Designing a minibinder against a BRCT domain from Azospirillum ramasamyi

An arginine on a surface loop is the most distinctive residue of this site on a BRCT domain-containing protein from Azospirillum ramasamyi. Other basic residues lie near it, and a short strand leads to a helix with exposed hydrophobic side chains. All structures here were predicted, and each change in binding reflects a model's assessment of the interface, with nothing measured.

Target sequence: MPCPYQPFLAGFVTHSYAFAVTGELTGLSREAVMARILALGGSWHHSVRKDTDYLVVGHAPGATKLDTAAARRAKYGKPDTIDEAQFFAMVAASVGGTTR

Starting binder, 92 residues: SEDEEEFMRLFRRFVELFQRLVSKVRSLREDAGGGGSADDDDDDEAIISDFEENINFFRNALQNGADYSMRDMIIMLRNAIRQIERYLAELD

Co-folded model of the target and the binder:
């Protein structure tokens, strides 16, 4: 079966999805998360902006970003919240395009 | 090396694009009489800060070495350039 995350693959390299992050992701510094987003072809958003597509929720997330994301989602229809497993799956699916 | 020279060329271009972004945002804010809604003003500041953070990442890699291959750094930098170019085009 093709990867279920096909819409996030190389076909979207020229049209970045924008990510904000709250909390800590397992085994990754903030810089490492930003590097992965850049390598994916996505945009790094330090704060939740009106054009942020996804909020990645790690451990001990900040209430401010969660509240902002909920407010903007109600107003603009985004961002969608994703957990770190979903984020890592997006990163894995985009690497090389042909994973094992 | 050829990859190091390519990285330096791209980084210089990214810095030039960043400087143009800051100038455009400042000009638009002055023309609009101090800005529109608070949400729009916050996003403009956030956009500049986010691209500046990208610059700092690449600058740190130049100064202190990177945990990433030069080829991976070039990919990330080309992606960052595409993003800032797209944003500049949207400001017109």
């Amino acid at each position: 079966m093709p990867c279920p995350y096909q819409p996030f693959l190389a076909g979207f390299v020229t049209h970045s999805y924008a990510f904000a992050v709250t909390g800590e992701l397992t085994g990754l510094s903030r810089e490492a998360v930003m590097a992965r987003i850049l390598a994916l072809g996505g945009s790094w958003h330090h704060s939740v902006r009106k054009d942020t597509d996804y909020l990645v929720v790690g451990h001990a997330p900040g209430a401010t970003k969660l509240d902002t994301a909920a407010a903007r989602r109600a107003k603009y229809g985004k961002p969608d919240t994703i957990d770190e497993a979903q984020f890592f799956a997006m990163v894995a699916a985009s690497v090389g395009g042909t994973t094992r | 090396s050829e990859d190091e020279e390519e990285f330096m060329r791209l980084f210089r271009r990214f810095v030039e694009l960043f400087q143009r972004l800051v100038s455009k945002v400042r000009s638009l804010r002055e023309d609009a009489g101090g800005g529109g809604s608070a949400d729009d003003d916050d996003d403009d500041e956030a956009i500049i800060s986010d691209f500046e953070e990208n610059i700092n990442f690449f600058r740190n890699a130049l100064q202190n070495g990177a945990d990433y291959s030069m080829r991976d750094m070039i990919i990330m930098l080309r992606n960052a350039i595409r993003q800032i170019e797209r944003y500049l085009a949207e400001l017109d």

The binder's second helix ran past target R49, H46 and W44 to the hydrophobic patch of M34, A35 and L38, which its third helix also reached. Each candidate was compared with the working design, the best one so far. Substituted residues always belong to the binder.

The first candidate combined I47->W, M76->Y and N79->V. I47 had rested against target R49, M76 had covered target A35, L38 and A39, and N79 had hydrogen bonded to the target's L38 backbone. The set was computed to be strongly unfavorable, with no reliable pose. Added bulk or the missing hydrogen bond may have been responsible.

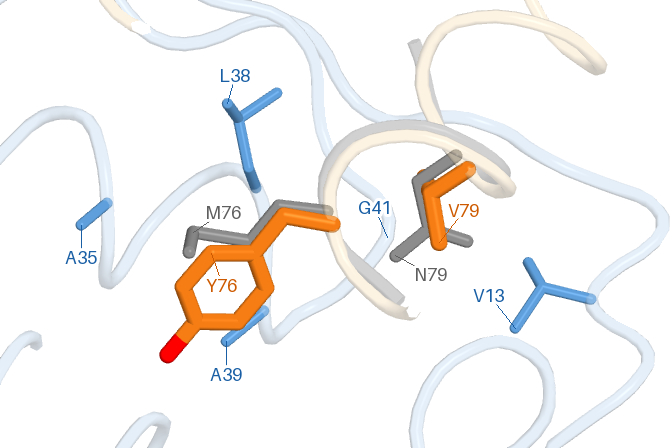
M76->Y and N79->V near target A35, L38, A39 and G41, with old side chains gray, new ones orange and target residues blue. Each close-up shows one of several predicted models, with close polar atoms joined by dashes; the text goes by what most predictions agree on, which may be fewer bonds.

Next came F57->L, Q83->R and R86->K. F57 had lain over target E31, M34 and A35, Q83 had hydrogen bonded to target G42 and S43, and R86 had grazed target S16. The computed effect was very unfavorable, leaving the placement uncertain. Leucine may have covered the patch less fully than the ring.

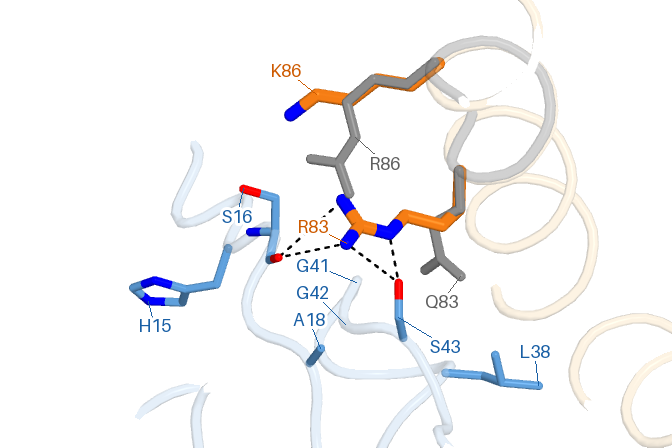
Q83->R and R86->K near target S16, G42 and S43.

E53->Y and F58->D replaced a glutamate bonded to target R30 and W44 and a phenylalanine at the edge of target L38. This pair was computed to be highly unfavorable and gave no dependable complex. Plausibly, giving up a salt bridge while putting charge beside a leucine was costly.

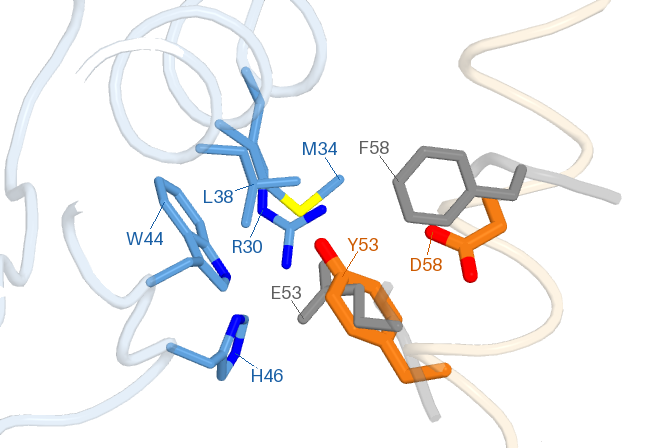
E53->Y and F58->D, overlaid on the earlier pose, near target R30, L38 and W44.

A46->D and D50->S moved an acid one turn along the second helix. A46 had touched target R49, while D50 had formed a salt bridge with it and contacted target H45 and the H46 backbone. The move was computed to be favorable and became the working design. D46 hydrogen bonded to target S47 and lay against R49, S50 kept the histidine contacts, and binder D43 gained a salt bridge to target R72. The acid may have fitted the basic loop better from its new position.

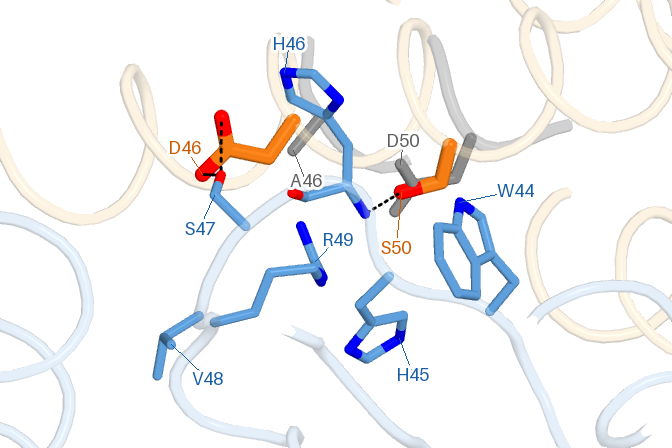
A46->D and D50->S beside target H45, H46, S47 and R49.

Another candidate carried E53->H, N54->Q and Q83->W. E53 had engaged target R30, W44 and H46, N54 had touched target L38, and Q83 had bonded to the target backbone at G41 and G42. The computed result was neutral, so the working design stayed. H53 still lay against W44 and H46 but lost the R30 salt bridge, Q54 added a bond to the W44 backbone, and W83 kept the G41 bond. Gains and losses may have cancelled.

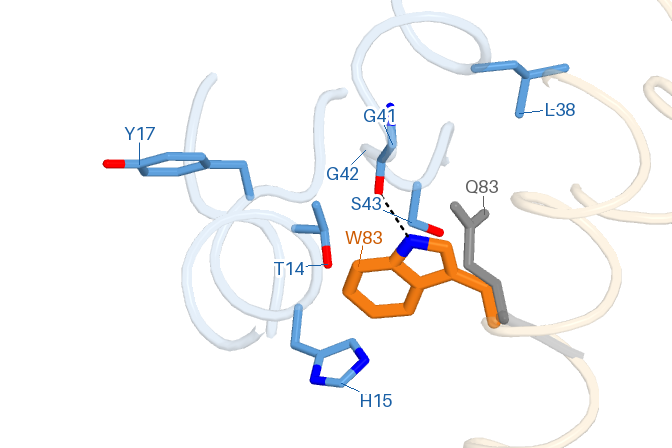
Q83->W near target G41, G42 and S43.

D39->E, D44->T and N79->D altered, respectively, a salt bridge to target K75, a glancing contact with target R49 and the bond to the target's L38 backbone. Together they were computed to be strongly unfavorable, and no trustworthy pose emerged. Aspartate resembles asparagine in shape but cannot donate a hydrogen bond to a carbonyl, which offered one explanation.

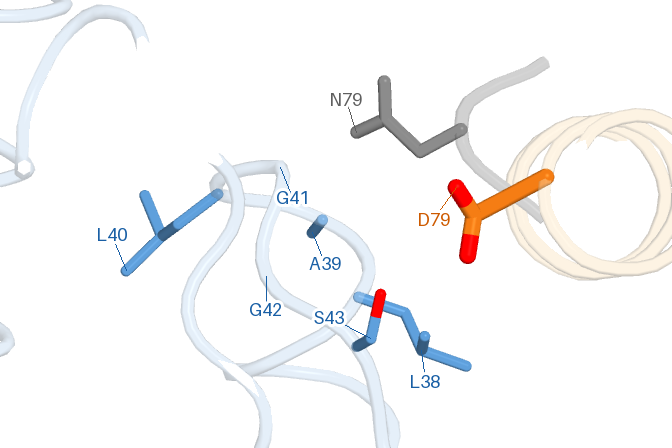
N79->D near target L38, A39 and G41.

With N79->L and Y87->F, the asparagine beside target L38 and G41 changed along with a tyrosine that only brushed target R49. The outcome was computed to be very unfavorable, without a settled binding mode. Both substitutions removed polar groups while roughly preserving size, which pointed toward lost hydrogen bonding.

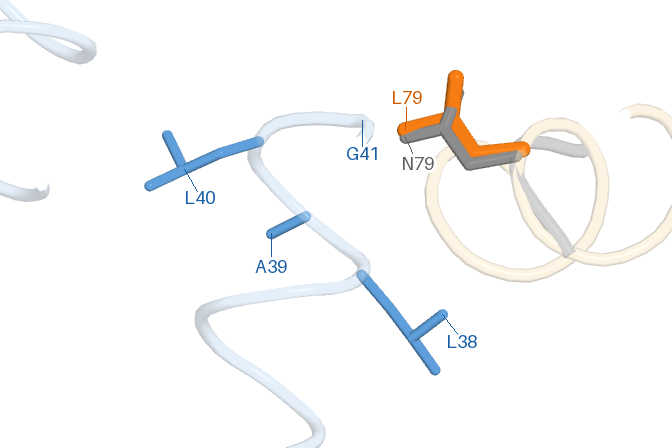
N79->L, overlaid on the earlier pose, near target L38 and G41.

D39->Q, S49->G and Y87->K followed. D39 had paired with target K75, S49 had touched target H46, and Y87 had been at the fringe of target R49. These were computed to make little difference and were not kept. Q39 and G49 made no lasting contacts, but K87 formed a salt bridge with target D51, possibly compensating.

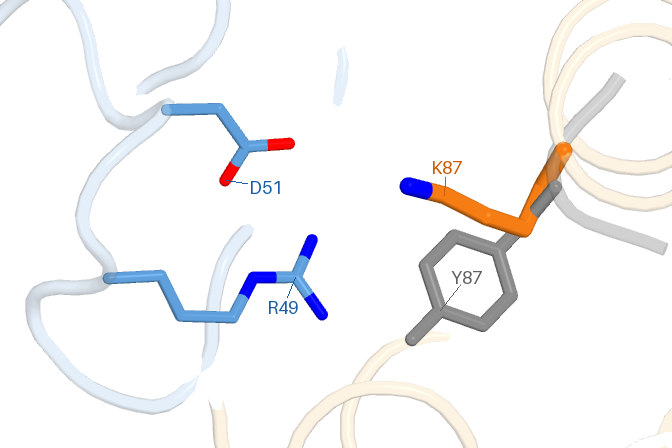
Y87->K near target R49 and D51.

D43->W, D46->W and E53->Y exchanged three acids for aromatics. D43 had contacted target R49 and R72, D46 target S47 and R49, and E53 target R30, W44 and H46. The exchange was computed to be heavily unfavorable, and the binder found no definite position. Large neutral rings probably matched this basic surface poorly.

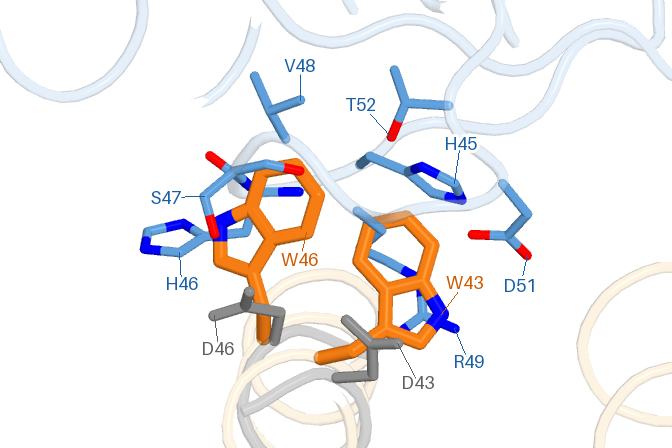
D43->W and D46->W, overlaid on the earlier pose, near target H46, S47 and R49.

I47->W and F57->D changed the isoleucine against target R49 and the ring over target E31, M34 and A35. Computed to be strongly unfavorable, the pair produced no credible pose. Aspartate would have faced nonpolar residues and a like charge, though the tryptophan could also have interfered.

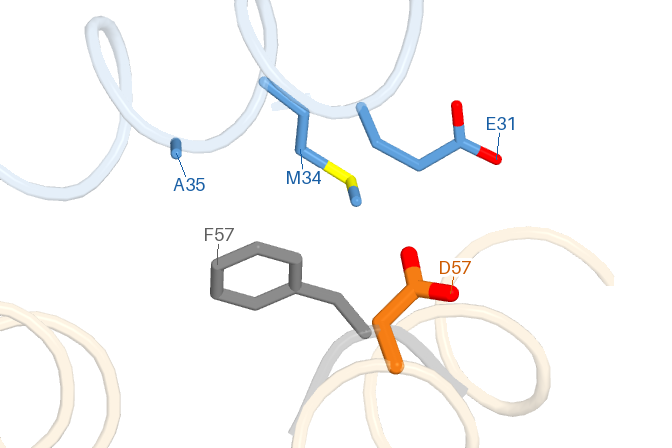
F57->D, overlaid on the earlier pose, near target E31, M34 and A35.

In I47->N, N54->F and A80->E, the first residue had rested on target R49, the second on target L38, and the third had just reached L38. The combination was computed to be very unfavorable, with the docking unresolved. Crowding or buried charge around L38 was conceivable, as was poorer packing against R49.

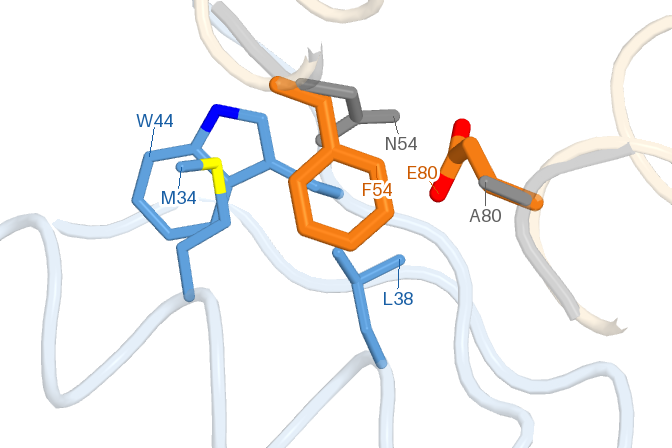
N54->F and A80->E, overlaid on the earlier pose, near target M34, L38 and W44.

S50->L and F57->N replaced the serine bonded to the target's H46 backbone and the phenylalanine on the hydrophobic patch. This candidate was computed to be highly unfavorable and lacked a reliable pose. Leucine cannot make the serine's side-chain hydrogen bonds, and asparagine offers little nonpolar surface, so either may have mattered.

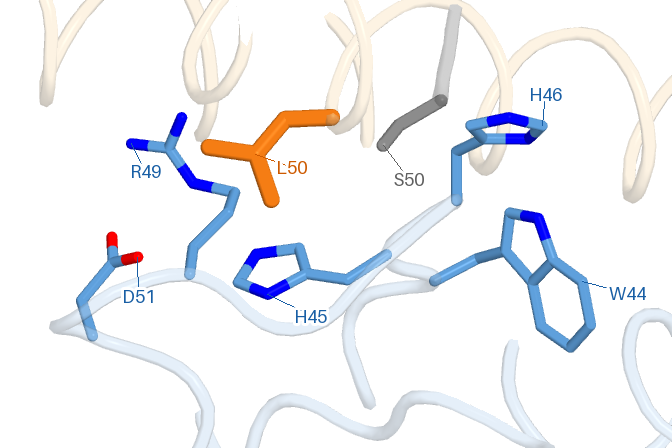
S50->L, overlaid on the earlier pose, near target W44, H45, H46 and R49.

D42->A, D44->L and S49->E involved peripheral positions. D42 had no consistent partner, D44 had skimmed target R49, and S49 had touched target H46. The trio was computed to be favorable and was carried forward. A42 grazed target R72, L44 made no stable contact, and E49 stayed against H46. Elsewhere, binder D39 gained contacts with target R72 and Y76, D46 met target H46, and S50 left target H45. The direct contacts explained little, but alanine and leucine favor helices more than aspartate does and may have steadied this segment.

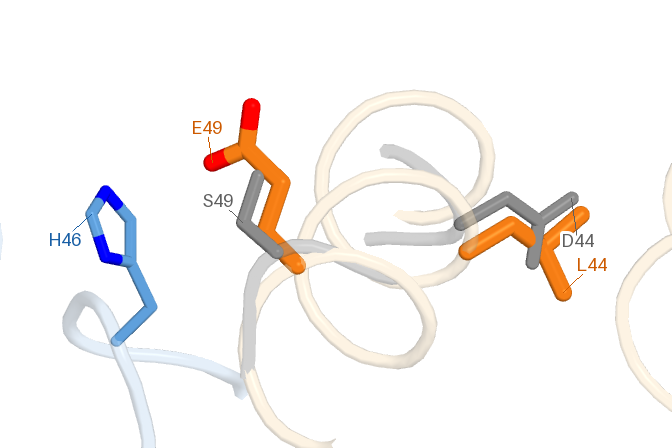
D44->L and S49->E, with target H46.

D43->A, F57->W and Y68->Q came next. D43 had engaged target R49, K50 and R72, F57 had covered target M34 and A35, and Y68, in a binder loop, had touched A35. Their computed effect was strongly unfavorable, with no convincing pose. Disturbing the charged and hydrophobic ends together may have been too much.

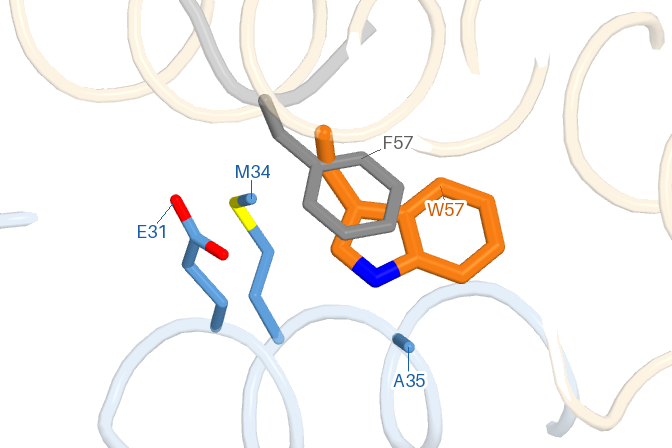
F57->W near target E31, M34 and A35.

D39->F, D43->E and E53->A changed three acids. D39 had bonded to target R72, K75 and Y76, D43 to target K50 and R72, and E53 to target R30, W44 and H46. The result was computed to be unfavorable. F39 had no regular partner, A53 hardly reached target M34 and W44, and E43 formed a salt bridge with K50 while binder D40 lost its own. The net loss of charge pairing was a likely cause.

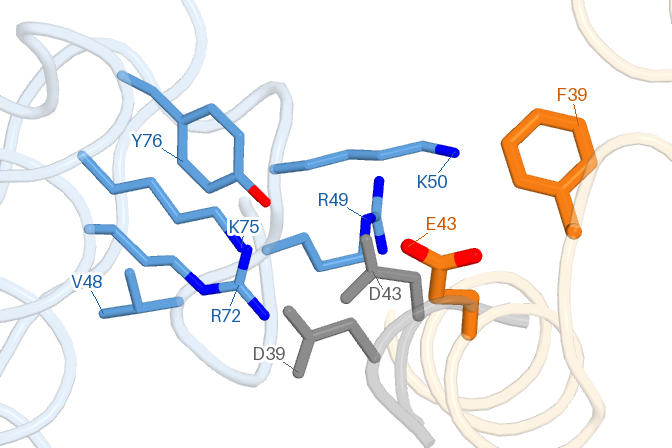
D39->F and D43->E near target K50, R72, K75 and Y76.

E16->R and S50->A paired a first-helix residue that had no persistent target contact with the serine, which by then touched target W44 and bonded to target R49 and the H46 backbone. They were computed to be unfavorable. R16 likewise found no partner, and A50 kept only the W44 contact. The missing hydroxyl seemed the likelier cause, although extra positive charge could have contributed.

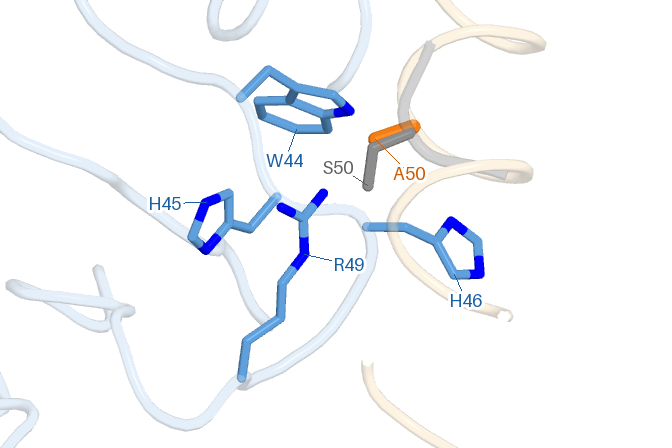
S50->A near target W44, H46 and R49.

D46->N, M76->F and N79->Y affected an acid bonded to target S47 and R49, the methionine over target A35, L38 and A39, and the asparagine at the L38 backbone. The group was computed to be severely unfavorable, and its pose was indeterminate. Neutralizing D46 would have removed a salt bridge, and two new rings may have crowded the target helix.

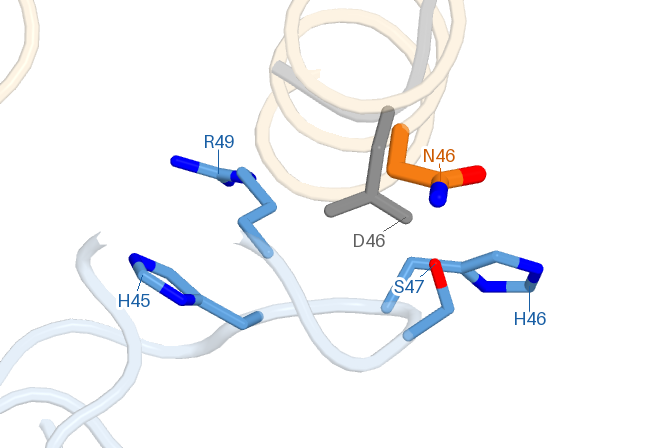
D46->N, overlaid on the earlier pose, near target H46, S47 and R49.

D3->L, S50->D and Y87->D changed a residue without lasting target contact, the serine beside target W44, H46 and R49, and a tyrosine then hydrogen bonded to target R49 and D51. This set was computed to be unfavorable. L3 stayed uninvolved and D87 only brushed R49. D50 regained its R49 salt bridge, but binder D46 lost its own, along with part of its hold on target S47, suggesting that the two acids competed for one arginine.

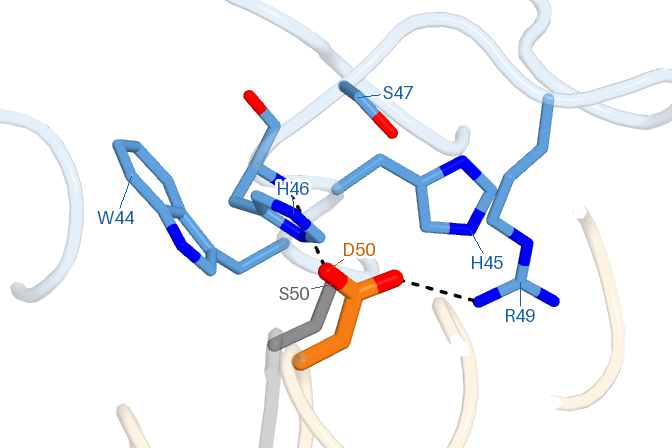
S50->D near target H45, H46, S47 and R49.

E53->D and N54->R shortened the acid paired with target R30 and lengthened the residue against target L38. The two were computed to be unfavorable. D53 still bonded to target W44 and H46 but no longer to R30, while R54 added contacts with W44. Binder F58 lost touch with target L38, and N79 with target G41. Shorter reach and a bulky cation may both have loosened the fit.

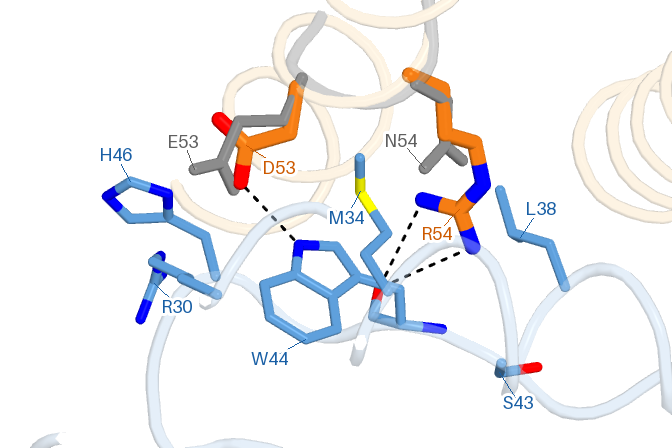
E53->D and N54->R near target R30, L38, W44 and H46.

The best design overall carried D42->A, D44->L, A46->D, S49->E and D50->S. Its predicted binding was far better than that of the starting binder, and its interface was modelled with confidence.

Final sequence: SEDEEEFMRLFRRFVELFQRLVSKVRSLREDAGGGGSADDDADLEDIIESFEENINFFRNALQNGADYSMRDMIIMLRNAIRQIERYLAELD

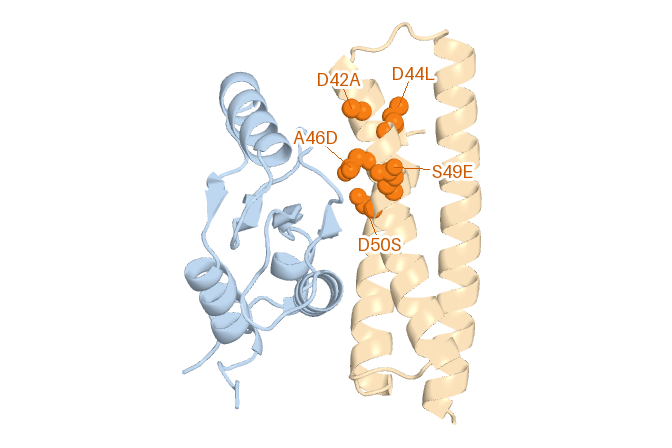
The final complex, with the target pale blue, the binder pale orange and the changed side chains as orange spheres.

Since substitutions always came in groups, the preferences of single positions remained inferences. The predictions favored an acidic second helix, with binder D39, D40, D43 and D46 facing target K75, R72, K50 and R49, and I47 packed against R49. They favored a small hydroxyl side chain at binder position 50 over a second acid or a nonpolar residue. At position 53, glutamate reached target R30 as well as W44 and H46, although histidine was tolerated in one combination.

On the target's hydrophobic patch, the predictions favored keeping binder F57 and M76, with an amide at position 54 and N79 bonded to the target's L38 backbone. Every candidate that changed I47, F57, M76 or N79 was computed to be strongly unfavorable. Binder positions 83 and 87 appeared more adaptable, and peripheral positions 42 and 44 accepted helix-forming residues. The choices the predictions argued against were large aromatics in place of the central acids, charge on the hydrophobic patch, and loss of the amide at position 79.